# Designing an antibody against a YCII-related domain

How does an antibody grip a surface that mixes oily side chains, charged groups and polar backbone? Hydrophobic patches need covering, yet each polar group buried along the way gives up water and needs a new partner. Our target, a YCII-related domain-containing protein from Sphingomonadales, poses this problem across several strands and a neighboring loop.

Every structure and binding outcome here is a prediction, untested by experiment.

Target sequence: MKLYRCLVRGENFPGQLIGKKGLVGFYTTRWVEAVSLEEAEMSALEAMRIDPAFEIVSPKLRKQFKAMVYFDKIVEVPPETPRVPNKGATWFEI

Starting antibody Fv: VH: QVQLQESGPGLVKPSETLSLTCAVSGHSINSRDQLGWIRQPPGRGLEWIGSIFYSGRTYTNPSLKSRATISVDTSKNQFSLKLNSVTAADTAVYYCARDGSEAFNFAYWGQGTLVTVSS VL: DIQLTQSPSFLSASVGDRVTIICRASQGNDEYFAWYQQKPGKAPKLLIYAASTLQSGVPSRFSGSGSGTEFTLTISSLQPEDFATYYCQQHYGKLITFGQGTKVEIK

Computed backbone of the complex, before any changes:
């Protein structure tokens, strides 16, 4: 098992996530244990799907808004690296 | 040990361009870094000028109305600020800063350099 | 635009006092909130990041809390070296905003 730090960027998410009309984007950093880069991406996406910050985002809403997630960076880090905040996101209106 | 050091002219004339460079030692600048510039007018609070974000995208404070340009030169392990069309209101201590943890903070700061805008 | 307002702007306290500084944001953005200490003639020093996580090397008398639009820095027992100006910071997506500062002075 290796520890990966993932910088994740979202675009075209529903503004209701932060109580706004229209569309929002976000950045979030996720720390996941995985055996490969590909596995780290899947684990980070799963961690986001179960995160209360994204609770209202359904497959239907993602398709309607054409919501996209990008992995701007994925890097292996030492296993003792602090995993904080590993939840939520920093949001911006589009 | 990571250290940041600002350099540049301490005096700039009104309407000219303020140019500063931050030298980084003890760390090679890479795509995991957020590299920022923050200023502090004498006796006043901190104002974020802009950052090269972890992804390589540059964001600047809208209050500066696109006068600020931030760039990086990885071959010299340096990053820079240019602020054009300066006025007396741009007189401040200028800090460079870094976050390498992607936790969206600034853990490393330079010592600061005073830039005075005066005729 | 994003605004951070600190309360109070000035605080007079004695060694041993419990000190509380409040920062209010015009927009909520949980988890991406930090506190800095600045002494005269020095660069700011990171104390707290991710709203409540203590930076390495910072004394445990410092703590952070809050969510949504209100965040608090607490010093549980003020020490002589804690007389300084404190700044909050929010990372709201593409923007970084600092509060106006709170100067903590000896009573």
């Amino acid at each position: 098992m290796k520890l990966y730090r993932c910088l994740v960027r979202g675009e075209n998410f529903p503004g209701q996530l932060i109580g706004k009309k229209g569309l929002v984007g976000f950045y979030t950093t996720r720390w996941v244990e995985a055996v490969s880069l590909e596995e780290a991406e899947m684990s980070a996406l799963e961690a986001m799907r179960i995160d209360p910050a994204f609770e209202i985002v359904s497959p239907k809403l993602r398709k309607q808004f054409k919501a996209m997630v990008y992995f701007d960076k994925i890097v292996e880090v030492p296993p003792e690296t602090p995993r904080v905040p590993n939840k939520g996101a920093t949001w911006f209106e589009i | 040990q990571v250290q940041l050091q600002e350099s540049g002219p301490g005096l700039v004339k009104p309407s000219e361009t303020l140019s500063l460079t931050c030298a980084v030692s003890g760390h090679s600048i890479n795509s995991r870094d957020q590299l920022g510039w923050i200023r502090q007018p004498p006796g006043r609070g901190l104002e974020w000028i802009g950052s090269i974000f972890y992804s390589g995208r540059t964001y600047t404070n809208p209050s500066l109305k696109s006068r600020a340009t931030i760039s990086v030169d990885t071959s010299k392990n340096q990053f820079s600020l240019k602020l054009n069309s300066v006025t007396a209101a741009d007189t401040a201590v200028y800090y460079c800063a870094r976050d390498g943890s992607e936790a969206f903070n600034f853990a490393y700061w330079g010592q600061g350099t005073l830039v005075t805008v005066s005729s | 635009d994003i605004q951070l307002t600190q309360s109070p702007s000035f605080l007079s306290a004695s060694v041993g006092d419990r000190v509380t500084i409040i920062c209010r944001a015009s927009q909520g953005n949980d988890e991406y909130f930090a506190w800095y200490q600045q002494k005269p003639g020095k660069a700011p020093k990171l104390l707290i990041y991710a709203a409540s996580t203590l930076q390495s090397g910072v004394p445990s008398r410092f703590s952070g809390s809050g969510s949504g639009t209100e965040f608090t820095l607490t010093i549980s027992s003020l020490q002589p070296e804690d007389f300084a100006t404190y700044y909050c910071q929010q990372h709201y997506g593409k923007l970084i905003t600092f509060g106006q500062g709170t100067k903590v002075e000896i009573k």

Numbering runs sequentially along each chain. Antibody residues carry VH or VL, and all others belong to the target. Each candidate is built on and compared with the reference, the best design so far.

Initially, VH F53, Y54 and F104 cover the target's L7 and Y27, and VH E102 forms a salt bridge with R5. The VL loops meet P85, T90, W91 and F92.

## Candidate 1

Q: What happens with VH F53W, Y54R and S101M?

A: Predicted binding is weaker. In CDR-H2, VH F53 rests on Y27 and VH Y54 on L7, while VH S101 in CDR-H3 grazes R5. The variant has no reliable pose. Arginine may suit leucine poorly, but three simultaneous mutations leave the cause open.

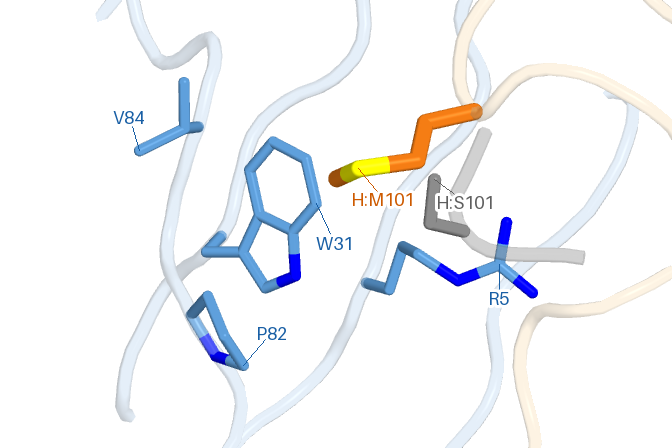
VH S101M near R5, W31, P82 and V84, with the old side chain gray, the new one orange and target residues blue. These views use one predicted model apiece and draw its polar contacts as dashes; the discussion ignores those that don't recur across predictions.

## Candidate 2

Q: How do VH S31R, VH Y59F and VL Y49I fare?

A: The calculation disfavors them. VH Y59 only brushes Y27, and neither VH S31 nor the framework residue VL Y49 touches the target steadily. With the new pose uncertain, these sparse contacts offer no explanation.

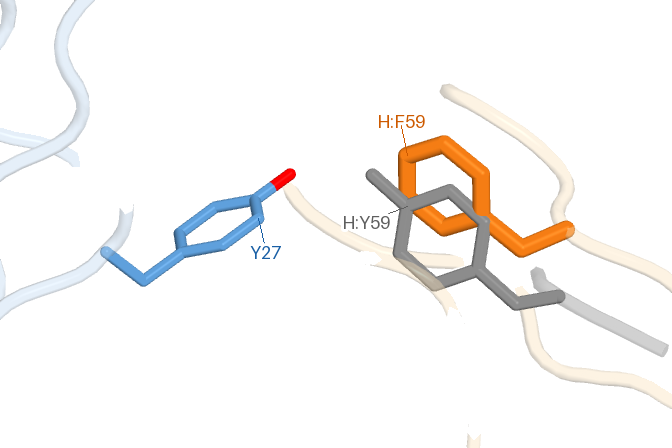
VH Y59F beside Y27.

## Candidate 3

Q: What does VL G93Y do in CDR-L3?

A: By the model, this variant is less likely to bind. The glycine's backbone hydrogen-bonds to T90, and the tyrosine version cannot be placed with confidence. A large ring may obstruct that close approach.

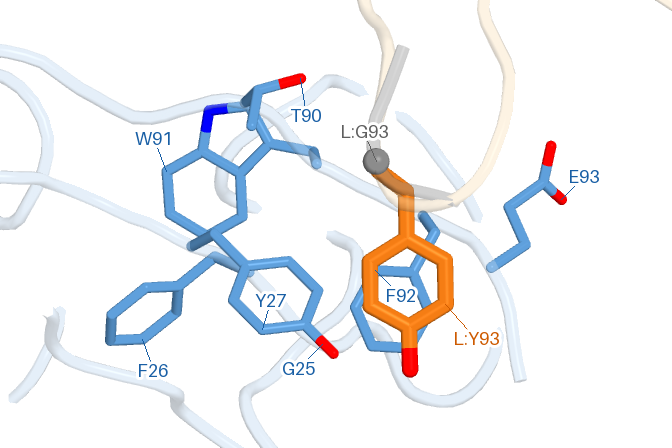
VL G93Y laid onto the reference pose, near Y27, T90, W91 and F92.

## Candidate 4

Q: What about VH S101E with VL E31Q and S52Y?

A: Predicted binding is stronger, and all three mutations enter the reference. VH E101 goes beyond serine's glancing contact, bonding to R5 through its backbone and packing on V75. In CDR-L1, VL Q31 keeps glutamate's contact with P85 and adds hydrogen bonds to T28 and the backbones of T29, K87 and G88. In CDR-L2, VL Y52 reaches V84, where serine had no steady partner.

Elsewhere, VL Y32 gains contacts with L7 and the T28 backbone, while VH F53 leaves Y27. An amide can donate hydrogen bonds that a carboxylate cannot, which plausibly suits this exposed backbone, though the credit belongs to the set.

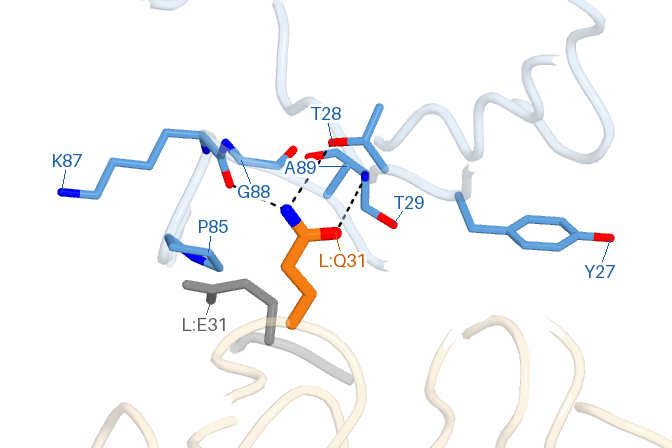
VL E31Q near T28, T29, P85, K87 and G88, with the old binder laid onto the new pose.

## Candidate 5

Q: What follows from reversing a CDR-L1 charge with VL D30K?

A: Predicted binding is much weaker. The aspartate lies against P85, and the lysine variant finds no dependable pose. That target loop also carries R83 and K87, so charge repulsion is one possible reason.

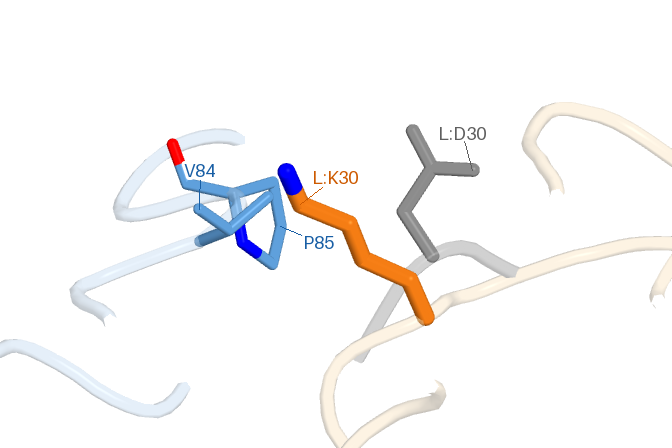
VL D30K laid onto the reference pose, beside V84 and P85.

## Candidate 6

Q: Suppose we combine VH E101S, VL Q31E and VL K94D?

A: This combination is disfavored by the calculation, and its pose is unresolved. Two reversions disturb the contacts with R5 and V75 and the glutamine's hydrogen-bond network. The third mutation replaces a lysine lying on F92, so we cannot blame the reversions alone.

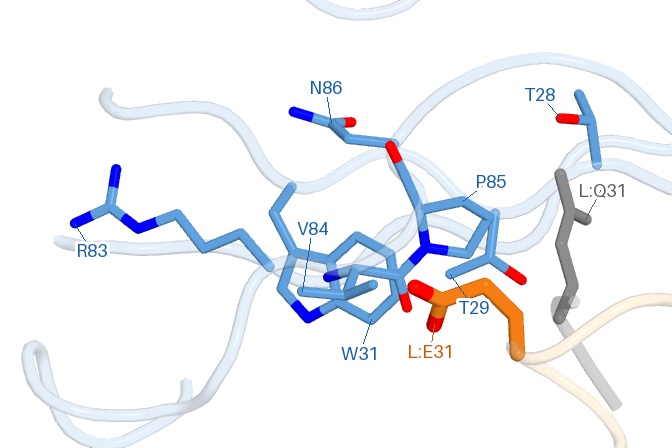
VL Q31E laid onto the reference pose, near T28, T29, W31 and P85.

## Candidate 7

Q: How do the bulkier VH E102Y, VH A103Q and VL Q31W compare?

A: The model makes binding far less likely and settles on no clear pose. Tyrosine removes the charge that pairs with R5, glutamine replaces a small alanine against L7, and tryptophan cannot reproduce the amide's bonds around T28. Crowding, lost polar partners or both could be responsible.

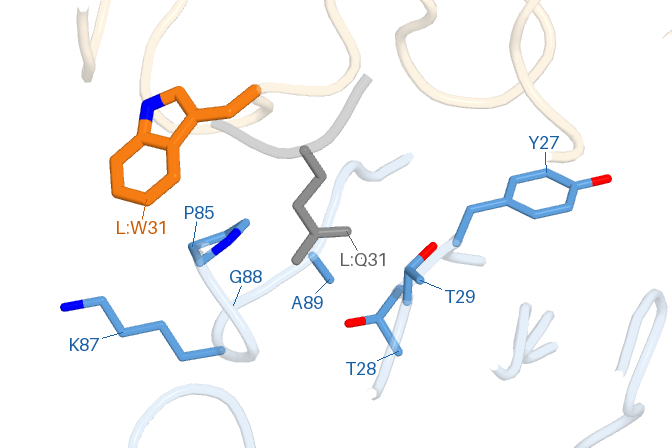
VL Q31W laid onto the reference pose, near T28, T29, P85, K87 and G88.

## Candidate 8

Q: What is the effect of VL Y32N in CDR-L1?

A: Predicted binding is essentially unchanged, and the reference keeps tyrosine. That residue touches L7, Y27, T28, T29 and T90 and hydrogen-bonds to T28 and T29, whereas asparagine merely skims T29. The contacts do not explain the tie: a well-connected residue can still be replaceable.

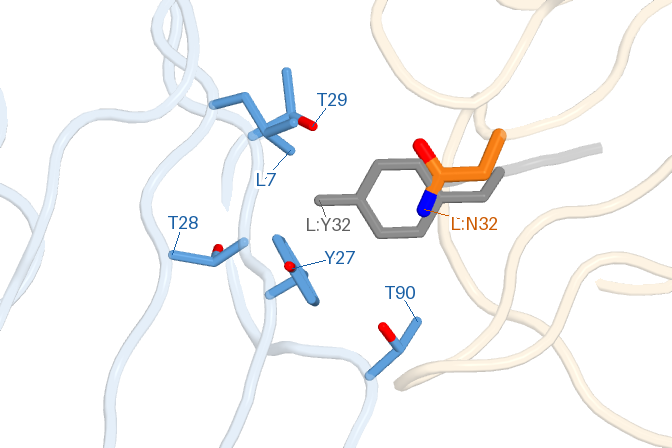
VL Y32N among L7, Y27, T28, T29 and T90.

## Candidate 9

Q: Where do VH E101D, VL G93A and VL K94P take us?

A: Toward weaker predicted binding, without a trustworthy pose. The acid beside R5 and V75 becomes shorter, while the residues meeting T90 and F92 become more constrained. Alanine and proline may restrict CDR-L3, but their effects are entangled with the aspartate's.

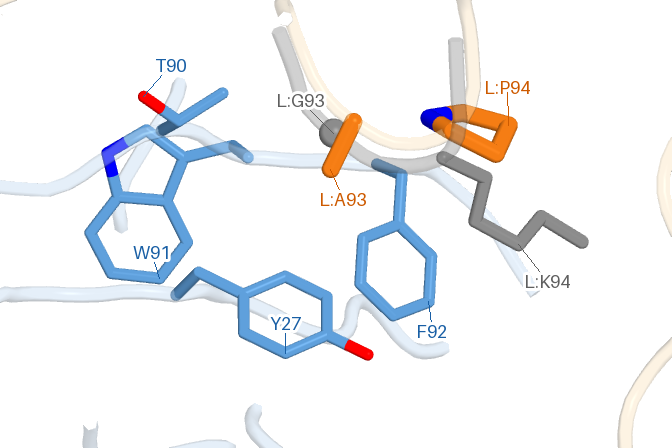
VL G93A and K94P near Y27, T90, W91 and F92.

## Candidate 10

Q: What happens when VH R32G removes a CDR-H1 side chain?

A: The calculation disfavors it, leaving the pose in doubt. VH R32 bonds to K73 through its backbone, which glycine could also do in principle. Perhaps the side chain helps hold the loop in position.

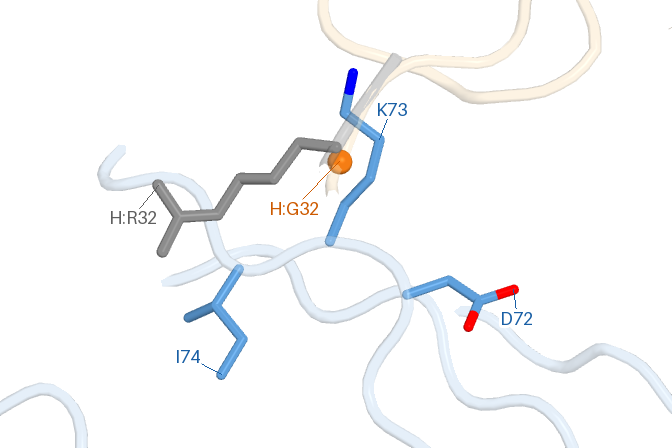
VH R32G beside D72, K73 and I74.

## Candidate 11

Q: What does VL H91M change in CDR-L3?

A: Binding becomes more likely, by the model, and the mutation is carried forward. Histidine packs on Y27, while methionine reaches both Y27 and T90, although VL Y92 loosens from T90 and W91. A flexible, nonpolar chain probably fits between the aromatic ring and threonine better than a rigid, polar imidazole.

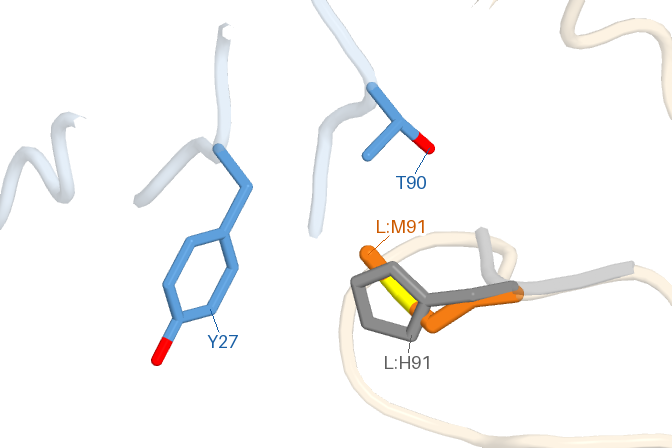
VL H91M beside Y27 and T90.

## Candidate 12

Q: How do VH D99N, VH F104I and VL Y92F perform together?

A: They are strongly disfavored by the calculation, with no convincing pose. Asparagine cannot keep the salt bridge from VH D99 to K73, and isoleucine removes the ring covering L7 and Y27. VL Y92 only grazes T90 and W91, so the CDR-H3 mutations are likelier culprits, though neither is isolated.

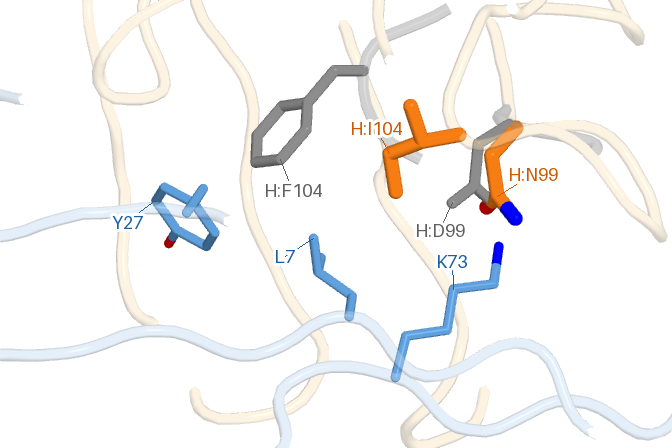
VH F104I and D99N laid onto the reference pose, near L7, Y27 and K73.

## Candidate 13

Q: What about VL G93N on its own?

A: Predicted binding falls sharply. In place of glycine's bond to T90, asparagine pairs backbone to backbone with W91, packs on F92 and bonds to the backbone of the target's E93. VL Y32 loses its packing on T29. The added contacts do not account for the result; as with tyrosine, a side chain here may strain the loop.

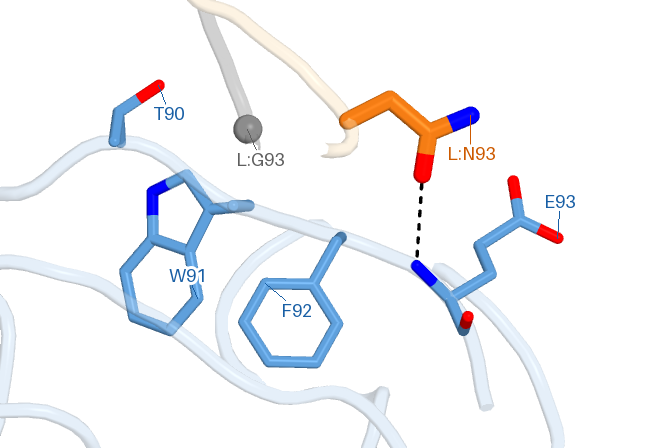
VL G93N near T90, W91, F92 and E93.

## Candidate 14

Q: What does the smaller ring of VL Y52H do?

A: It leaves predicted binding about level, and tyrosine stays. Histidine gives up the packing on V84 and finds no steady replacement, suggesting that this contact contributes little.

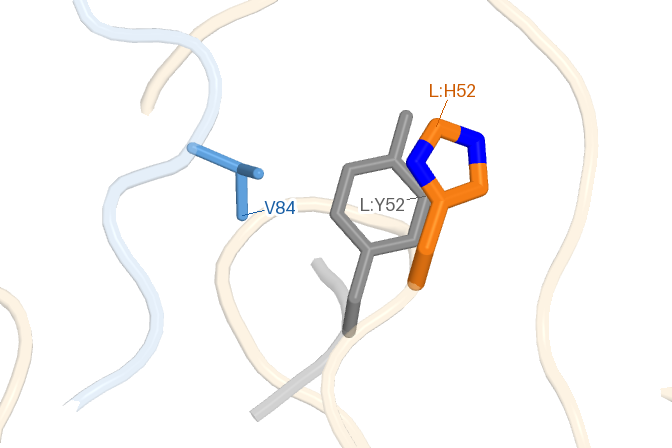
VL Y52H beside V84.

## Candidate 15

Q: How does the model judge VH R32S with VL Y32M and Y92D?

A: It finds binding much less likely and the pose indeterminate. The mutations affect the residue bonding to K73, the ring spanning L7, Y27, T29 and T90, and a light touch on T90 and W91. Since asparagine is tolerated at VL 32, losing that ring is probably not the whole story.

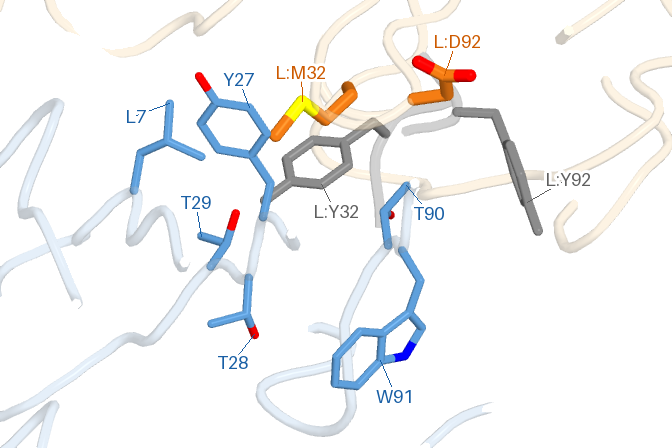
VL Y32M and Y92D near L7, Y27, T29, T90 and W91.

## Candidate 16

Q: What comes of VH E102V in CDR-H3?

A: Predicted binding is much stronger, and valine joins the reference. By now the glutamate has lost its original salt bridge and hardly touches R5 or K73. Valine instead packs on the target's W31, so a compact hydrophobic group probably serves better than a poorly paired charge.

The interface also shifts. VH F53 gains K73, VH A103 takes over L7 from VH F104, and the VL M91 backbone bonds to T90. Hydrogen bonds from VH G100 to K73 and from VL Q31 to G88 disappear.

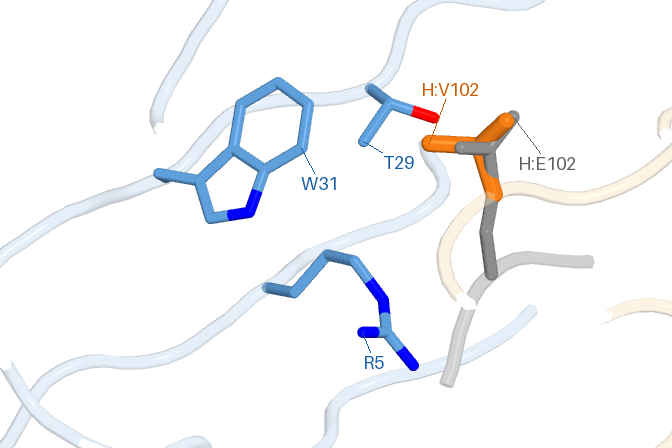
VH E102V near R5, T29 and W31.

## Candidate 17

Q: What happens when VH E101D shortens the neighboring acid?

A: The calculation disfavors it heavily. Both acids form a salt bridge and a backbone hydrogen bond with R5, and the only contact lost is between VL Q31 and A89. That hardly explains so large a drop, though aspartate may need a less comfortable geometry to reach R5.

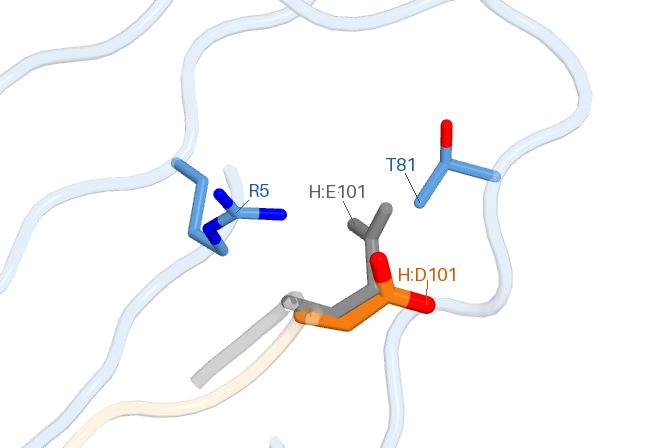
VH E101D near R5 and T81.

## Candidate 18

Q: What results from VH R32G with VL G93D and I96A?

A: Predicted binding is far weaker, and no pose is secure. In the reference, VH R32 meets K73 and V75, VL G93 pairs with the W91 backbone, and VL I96 has no steady target contact. The first two positions are already sensitive to single mutations, but each one's share here is unknown.

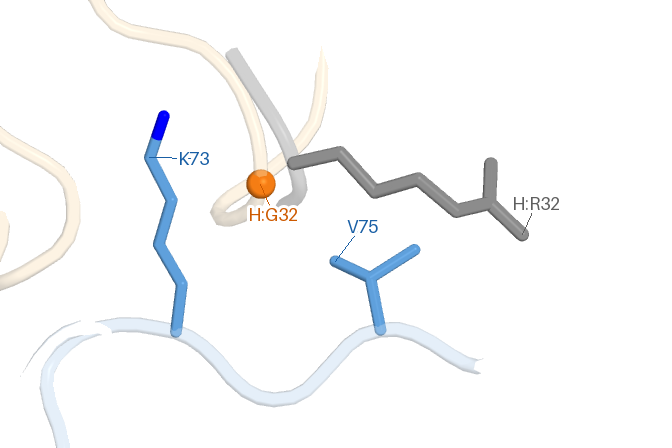
VH R32G laid onto the reference pose, beside K73 and V75.

## What the predictions favor

The best design is candidate 16, carrying VH S101E and E102V with VL E31Q, S52Y and H91M. Its interface is confidently modelled, and its predicted binding is far stronger than the starting antibody's.

Final sequence: VH: QVQLQESGPGLVKPSETLSLTCAVSGHSINSRDQLGWIRQPPGRGLEWIGSIFYSGRTYTNPSLKSRATISVDTSKNQFSLKLNSVTAADTAVYYCARDGEVAFNFAYWGQGTLVTVSS VL: DIQLTQSPSFLSASVGDRVTIICRASQGNDQYFAWYQQKPGKAPKLLIYAAYTLQSGVPSRFSGSGSGTEFTLTISSLQPEDFATYYCQQMYGKLITFGQGTKVEIK

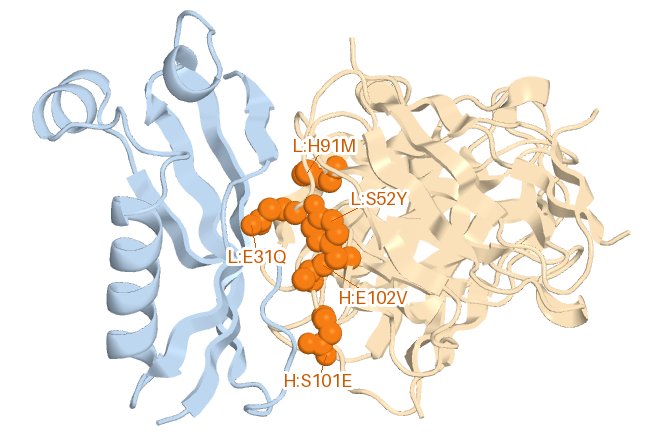
The whole final complex, with the target pale blue, the binder pale orange and side chains that differ from the start as orange spheres.

The predictions favor acids with a definite basic partner: glutamate at VH 101 for R5 and, on less direct evidence, aspartate at VH 99 for K73. They favor nonpolar side chains against the target's rings, especially valine at VH 102 on W31 and methionine at VL 91 on Y27. VH F53, A103 and F104 complete the cover over L7 and Y27.

Glutamine at VL 31 appears to suit the polar groups of T28, T29 and K87, although it is never tested alone. The calculation also prefers arginine at VH 32, aspartate at VL 30 and glycine at VL 93, whose backbone pairs with W91. VL 32 and VL 52 each tolerate a smaller polar residue.

By these predictions, the things to avoid are a side chain at VL 93, lysine at VL 30, glycine at VH 32, a shortened acid at VH 101 and a poorly paired charge at VH 102.